A minibinder for the helical surface of a Klenkia ChrB domain protein

The binder covers a mostly helical surface of a ChrB N-terminal domain-containing protein from Klenkia. One part is an arginine-rich helix with an exposed tryptophan, and the other mixes small and nonpolar side chains with glutamates and further arginines. All structures and binding effects described here are computed rather than measured, and they may be mistaken.

Target sequence, possibly one domain of the protein: MHLDVTSETTDREWVVLSHRLPREPSGPRTTVWRRLRRMGVASFGDGVVGLPADARTREELEWIAADVVAAGGRAGVWLARALTAEHEQQLLAEMAAARAAEYDSLTVAAHEAAELAEEDRTRELRRVRRELRAVTRRDFTSPPQRDDAERAVAELGRSAGGTLPVTQTGTGSTSRA

Starting binder, 76 residues: MSEEELRRAYRQFLAFLARLAKKGFKLPAEEIYNAFTSLPSSKRKEFLRFFAELASADFSDEEKIEIMLEELKELQ

Co-folded model of the target and the binder:
């Protein structure tokens, strides 16, 4: 049986937070902004943000909404679907581009760290590993730059952590970073 | 973010610092600039992406100063 029921519709649910906080005090506004940024939200403008819905993202946005209300603001949380595939594709593309830039920065940071003295290299390795985990946790799109970042951080770990490299290089001058 | 976009973000960042100095926030503007210039290249680029997001957020200059100083400290 061949049913074509999804050619122009979207099946993905989004959890959407609309929120507004008082101008003062500034602490809650900053805290909420940083939390939403760490979650990798797509922005709909004017205090409206969204994430692909799952148990974690629903719970997190519900907690943020509660914190907004506790701080004297207003918040609403919704489950929604995009009415057009084009709109959903645009949101996902924006999210993917943001993660890709973050992965590119980690790739560069790992390469720069390889040139540091051992103590600084070990410290930077911990930082880039932590950041890679954080970027991965907010990554709903798995852009190809993820593989590059994972590879660069793993290579740094082999050089900093004392793990013996198991590599075979091809013939010729292929010394590349 | 393309090389051109990073250059634009950097110019916007410098313009923002100049405006802060003009509005009486010279010492924090200098602190932000010094912290930024002390970072290696990859972390400066990370900060400029952060600044671009922050610049479009609805915060006062005082709030943006505080947020930027916290982020620069974390990037150290």

Initially, the binder's third helix runs from target V108 and A109 to R37 and W33. The following loop and fourth helix cover target R29, T30 and R34. Each trial mutates the reference, meaning the best design so far. Mutated residues always belong to the binder, and the partners they touch belong to the target.

Trial 1 makes E53D/F59Y/S60K/E71V. E53 and E71 form salt bridges with target R37 and R34, F59 rests against R29, T30 and W33, and S60 grazes R23. When these mutations are applied, predicted contact with the target weakens sharply. No reliable binding arrangement emerges. Shortening one acid, removing another and adding lysine probably suit this basic surface poorly.

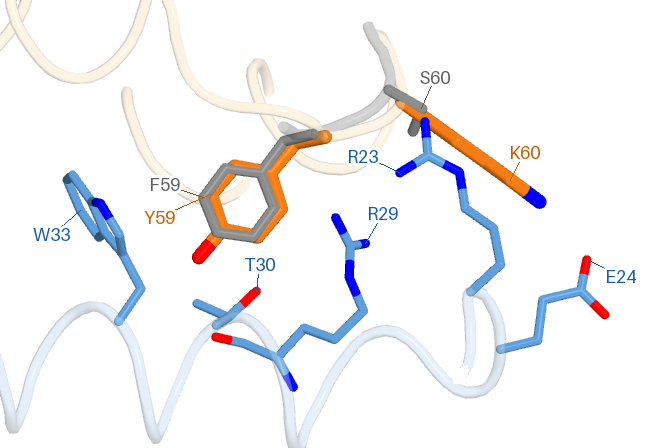
F59Y and S60K, overlaid on the earlier pose near target R23, R29, T30 and W33, with old side chains gray, new ones orange and target residues blue. Throughout, dashed lines are the polar contacts of just the one model drawn; the description keeps to bonds found in a majority of the models.

Trial 2 makes P40H/L54F, where P40 skims target E112 and L54 lies against W33. Predicted engagement of the target wanes. H40 makes only glancing contacts. F54 still meets W33, and I67 now reaches it, but A57 loses it, suggesting that the larger ring disturbs the fit around the tryptophan.

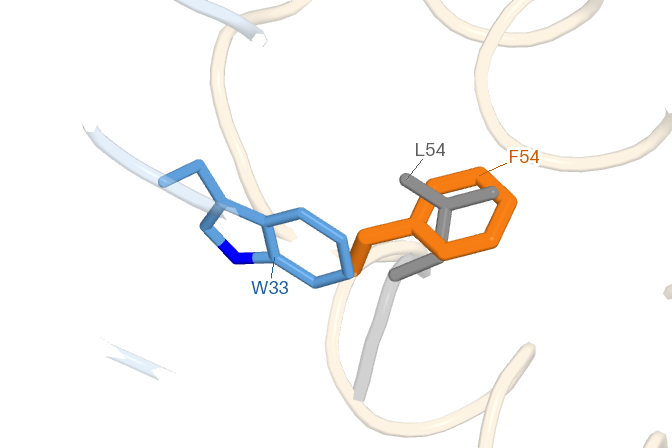
L54F beside target W33.

Trial 3 makes K43A/F50I/F59L. K43 pairs with target E124 but lies near the positive R127, while both phenylalanines touch W33, with F50 also on R37 and F59 on R29 and T30. The variant is predicted to be better able to bind, and it becomes the reference. A43 keeps R127, I50 keeps R37, and L59 keeps R29 and W33. Salt bridges appear from binder K45 to E112 and from E46 to R37. Less charge repulsion or less crowding could explain the gain, but the mutations are not tested separately.

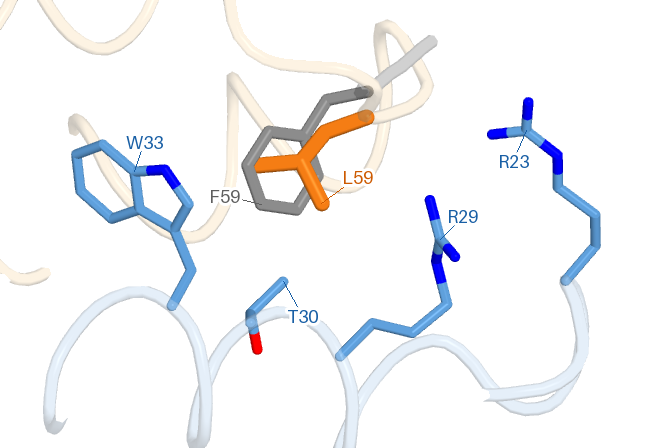
F59L among target R23, R29, T30 and W33.

Trial 4 makes E53Q/L54F/E66R/E71D. E53 bridges to target R37 and shares W33 with L54, E66 hydrogen-bonds to T30, and E71 pairs with R34. With these mutations, binding should weaken greatly. D71 pairs with both R34 and R37, and R66 touches G27 and T30, but Q53 disengages and binder E46 and I50 lose R37. Reduced negative charge and the bulk of F54 may both contribute.

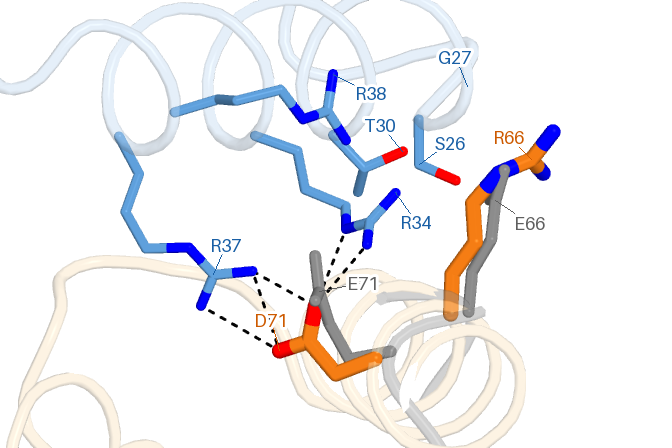
E66R and E71D near target G27, T30, R34 and R37.

Trial 5 makes E53L/S60Y/E71K, replacing the acids paired with target R37 and R34 and the serine at the edge of R23. Modelled engagement falls steeply. The binder cannot be placed with confidence. Leucine cannot form a salt bridge and lysine would repel arginine, so lost charge complementarity is a likely cause.

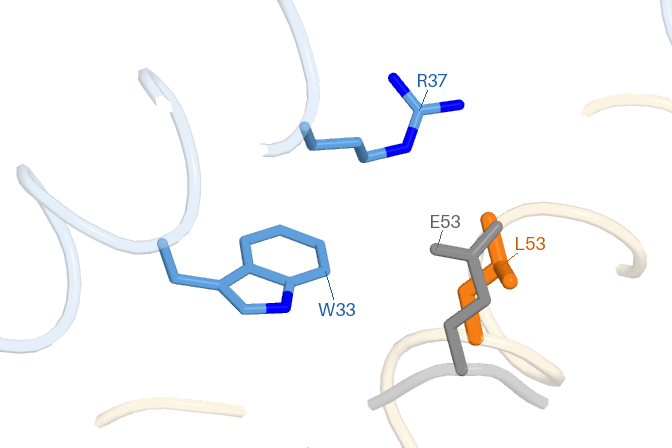
E53L beside target W33 and R37.

Trial 6 makes S42A/E63R/I67T/E74Y. S42 hydrogen-bonds to target E124 and R127, E63 and E74 pair with R29 and R34, and I67 lies across T30, W33 and R34. The variant is expected to be far less able to bind. Its position on the target is uncertain, plausibly because the fourth helix gives up both acidic partners and nonpolar surface.

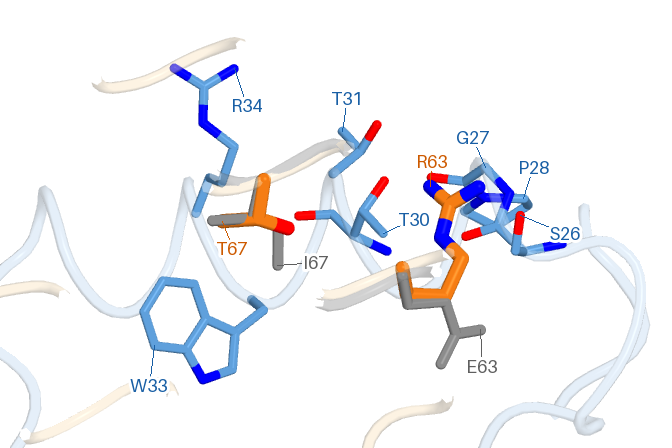
E63R and I67T, overlaid on the earlier pose near target S26, T30, W33 and R34.

Trial 7 makes E46P/L54A/E63H/E70D. The glutamates pair with target R37, R29 and R34 respectively, and L54 covers W33. Once these are changed, contact should deteriorate severely. No dependable complex is modelled. Proline may distort the third helix, alanine offers W33 little cover, and histidine lacks the negative charge that suits R29.

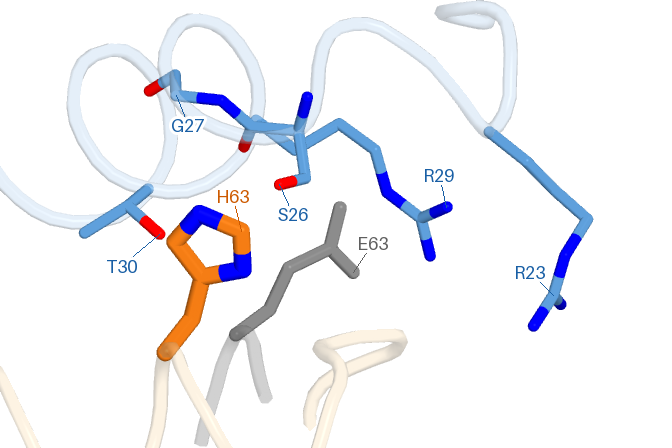
E63H near target R23, S26, R29 and T30.

Trial 8 makes P28E/A43R/I67V. Binder P28 has no lasting target contact, A43 touches R127, and I67 spans T30, W33 and R34. Computed engagement declines. V67 keeps the same partners with a smaller side chain. R43 pairs with E124 but sits near R127, as the original lysine did, and the salt bridges of binder K45 and E46 disappear. A positive charge at 43 may cost more than it earns.

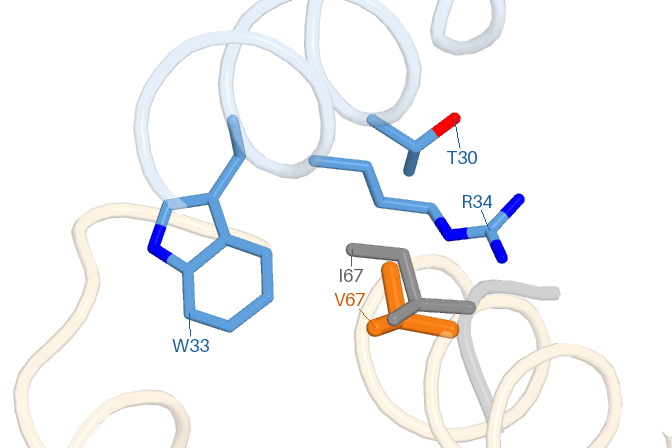
I67V against target T30, W33 and R34.

Trial 9 makes L54I/A57G/E66Q/E74A. L54 and A57 contact target W33, E66 hydrogen-bonds to T30, and E74 pairs with R34. These mutations are predicted to leave the binder much less able to bind. I54 retains W33, but G57 and Q66 only brush the target, A74 lets go, and several third-helix contacts vanish. The cost probably accumulates from several losses.

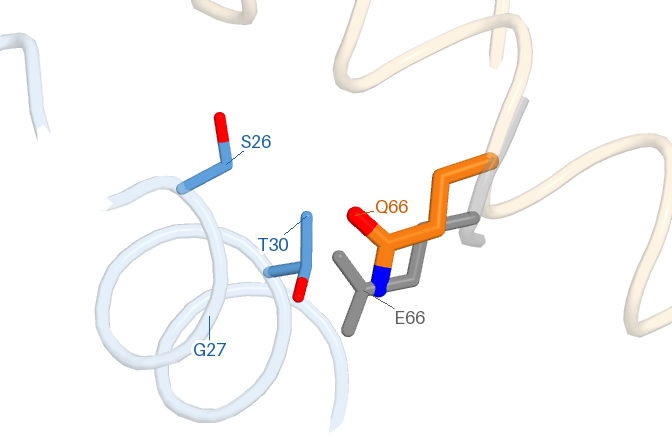
E66Q near target S26, G27 and T30.

Trial 10 makes A57M/E63T. A57 touches target W33, while E63 lies along S26 and T30 and pairs with R29. With this pair, binding should drop substantially. T63 offers only a hydrogen bond to S26. M57 reaches W33, but binder L54 loses that contact and L59 trades R29 for T30. Crowding by methionine and the missing salt bridge are both plausible causes.

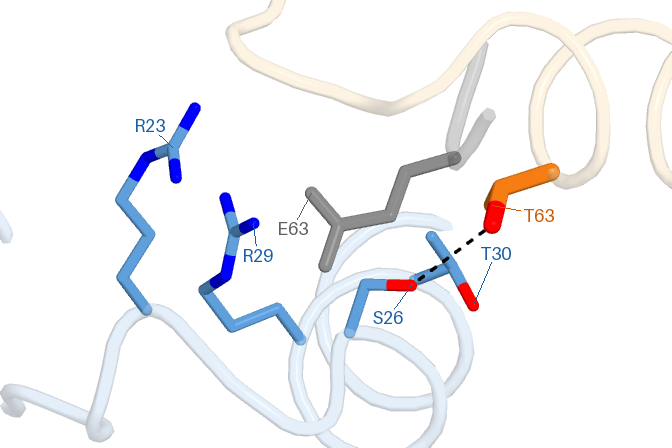
E63T near target R23, S26, R29 and T30.

Trial 11 makes S41T/R49S/A57S/I67N. S41 grazes target E112, R49 hydrogen-bonds to S105, and A57 and I67 both meet W33. Predicted engagement diminishes drastically. The model settles on no trustworthy placement. Asparagine at 67 is a reasonable suspect, since it puts a polar amide where a hydrocarbon covered T30, W33 and R34.

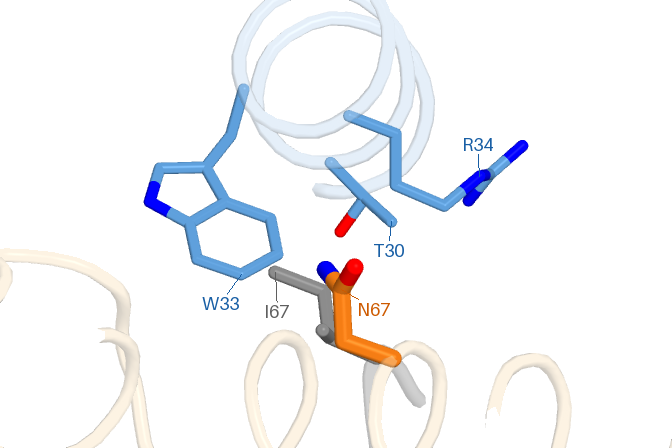
I67N beside target T30, W33 and R34.

Trial 12 makes E46M/E70L. E46 pairs with target R37 but lies near the negative E131, and E70 both rests on and pairs with R34. The variant is expected to bind more strongly and becomes the reference. M46 lies against E131, L70 stays on R34, and binder P40 gains E124. Methionine presumably relieves repulsion, while leucine can cover the hydrocarbon stem of an arginine that binder E71 and E74 are available to neutralize.

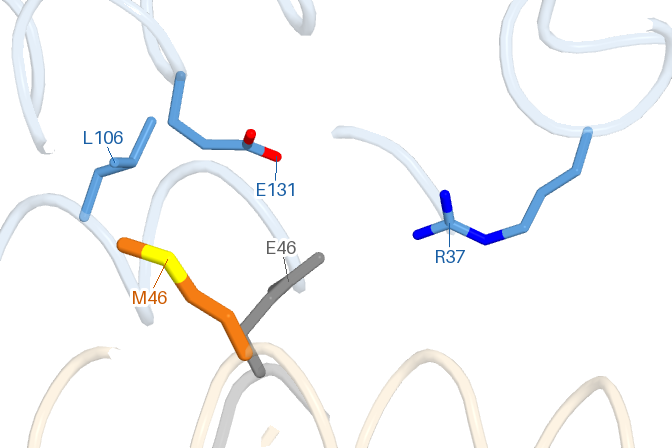
E46M among target R37, L106 and E131.

Trial 13 makes L54F/D58E/I67E. L54 and I67 share target W33, and D58 has a backbone hydrogen bond with R29. When these mutations are applied, contact should weaken profoundly. No convincing complex results. Even beside R34, an acid at 67 may be a poor substitute for nonpolar contact, although F54 is again a suspect.

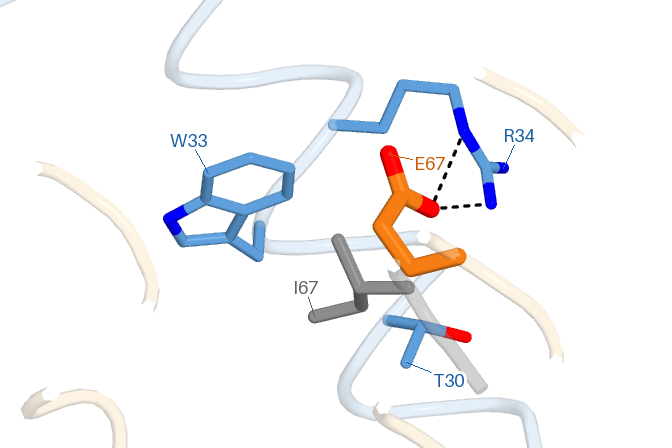
I67E beside target T30, W33 and R34.

Trial 14 makes T37S/S42G/K45I/R49I. Binder T37 makes no persistent target contact, S42 touches A109 and bonds to E124, K45 pairs with E112, and R49 touches A101 and E102 and bonds to S105. Modelled engagement intensifies, and this variant becomes the reference. I45 settles on S105 and V108, I49 keeps A101 and E102, and binder M46 moves from E131 to E102. G42 makes only faint contacts and S37 stays uninvolved. Compact nonpolar side chains seem to suit this target helix, perhaps with glycine making room.

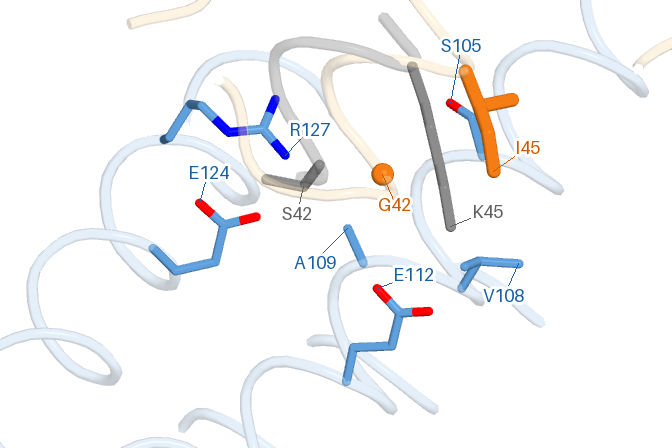
S42G and K45I near target S105, V108, A109 and E112.

Trial 15 makes E63R/E74R, reversing the charges paired with target R29 and R34. The variant is predicted to be less able to bind. R63 retains only S26. R74 finds a salt bridge with E131 but also approaches the positive R37, and the new pairing apparently fails to repay the lost ones.

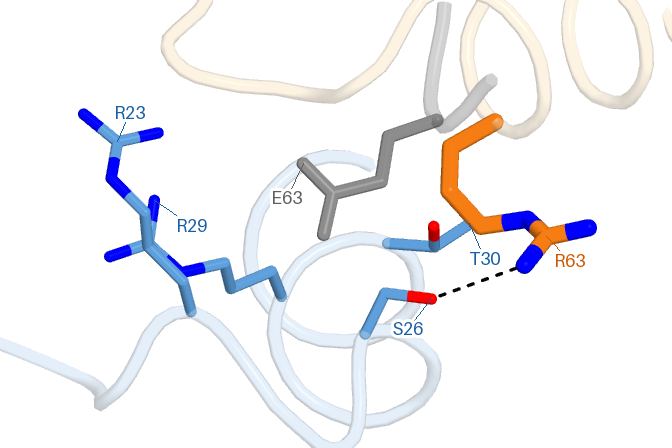
E63R near target R23, S26, R29 and T30.

Trial 16 makes G42N/M46Y/L70E. G42 skims the target around A109, M46 touches E102, and L70 lies on R34. With these mutations, binding should fall off heavily. N42 bonds to S105 and E124, and Y46 reaches V135 and R138, yet binder I45 loses S105 and V108. E70 touches R34 without regaining its salt bridge. The larger residues may lift the third helix away, despite their added hydrogen bonds.

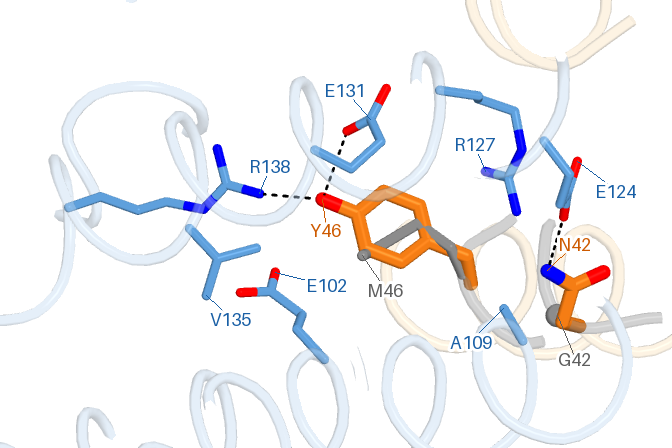
M46Y and G42N near target E102, A109, E124, V135 and R138.

Trial 17 makes S56K/E66T. S56 has no regular target partner, and E66 touches T30. Predicted engagement persists essentially unchanged, and the reference stays. Neither new residue holds a contact, while binder M46 gains L106. The contact between E66 and T30 therefore seems dispensable here.

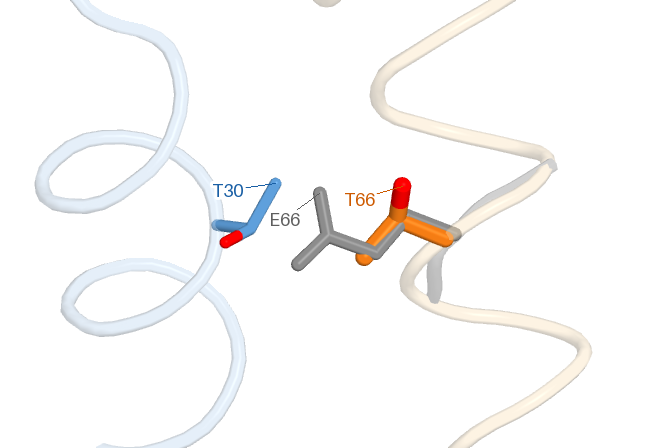
E66T near target T30.

Trial 18 makes S41K/A57S. S41 hydrogen-bonds to target E112, and A57 touches W33. The variant is expected to be about as able to bind, so the reference is retained. K41 lies against V108 and E112, with a backbone hydrogen bond to the latter. S57 only brushes W33, which binder E53 now contacts. Both substitutions appear tolerable, unless their effects cancel.

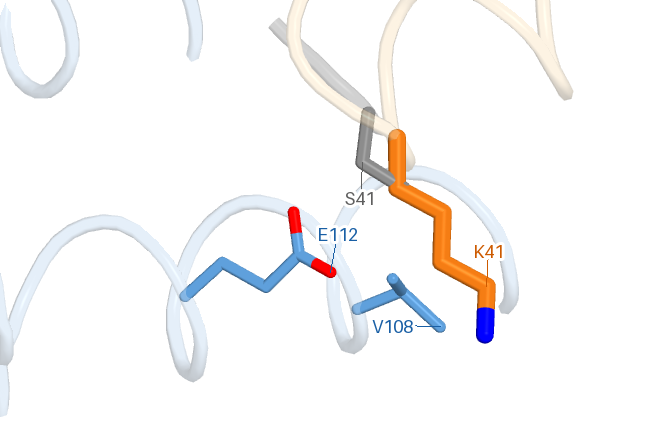
S41K beside target V108 and E112.

The best design overall comes from trial 14 and carries T37S/S42G/K43A/K45I/E46M/R49I/F50I/F59L/E70L. It is predicted to bind far better than the starting design, with a confidently modelled interface.

Final binder: MSEEELRRAYRQFLAFLARLAKKGFKLPAEEIYNAFSSLPSGARIMFLIIFAELASADLSDEEKIEIMLLELKELQ

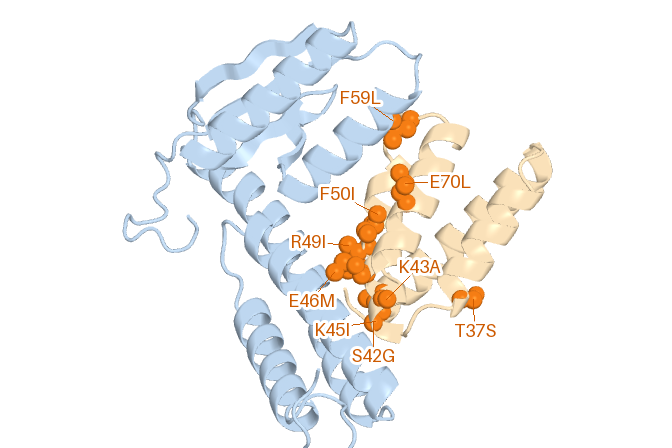
The final complex, with the target pale blue, the binder pale orange and side chains that differ from the start as orange spheres.

For this target, the predictions favor aliphatic contacts bordered by acids, though the evidence comes from grouped mutations. Binder L54, L59 and I67 cover target W33, with a small residue at 57 alongside, while I50 and L70 lie against R37 and R34. Glutamates at 63, 71 and 74 supply salt bridges to R29, R34 and R37. E53, beside R37, is also worth keeping, although its salt bridge is absent from the final model. Along the target stretch from A101 to V108, the favored side chains are nonpolar ones at binder 45, 46 and 49, with small residues at 42 and 43.

The predictions disfavor phenylalanine at 54, polar or charged residues at 67, loss of the acid at 63, and positive charges facing the target's arginines. Extra bulk at 42 and 46 is also suspect, whereas 41, 56 and 66 appear more permissive. An added salt bridge or hydrogen bond seems of little value if it brings like charges together or displaces nonpolar contacts.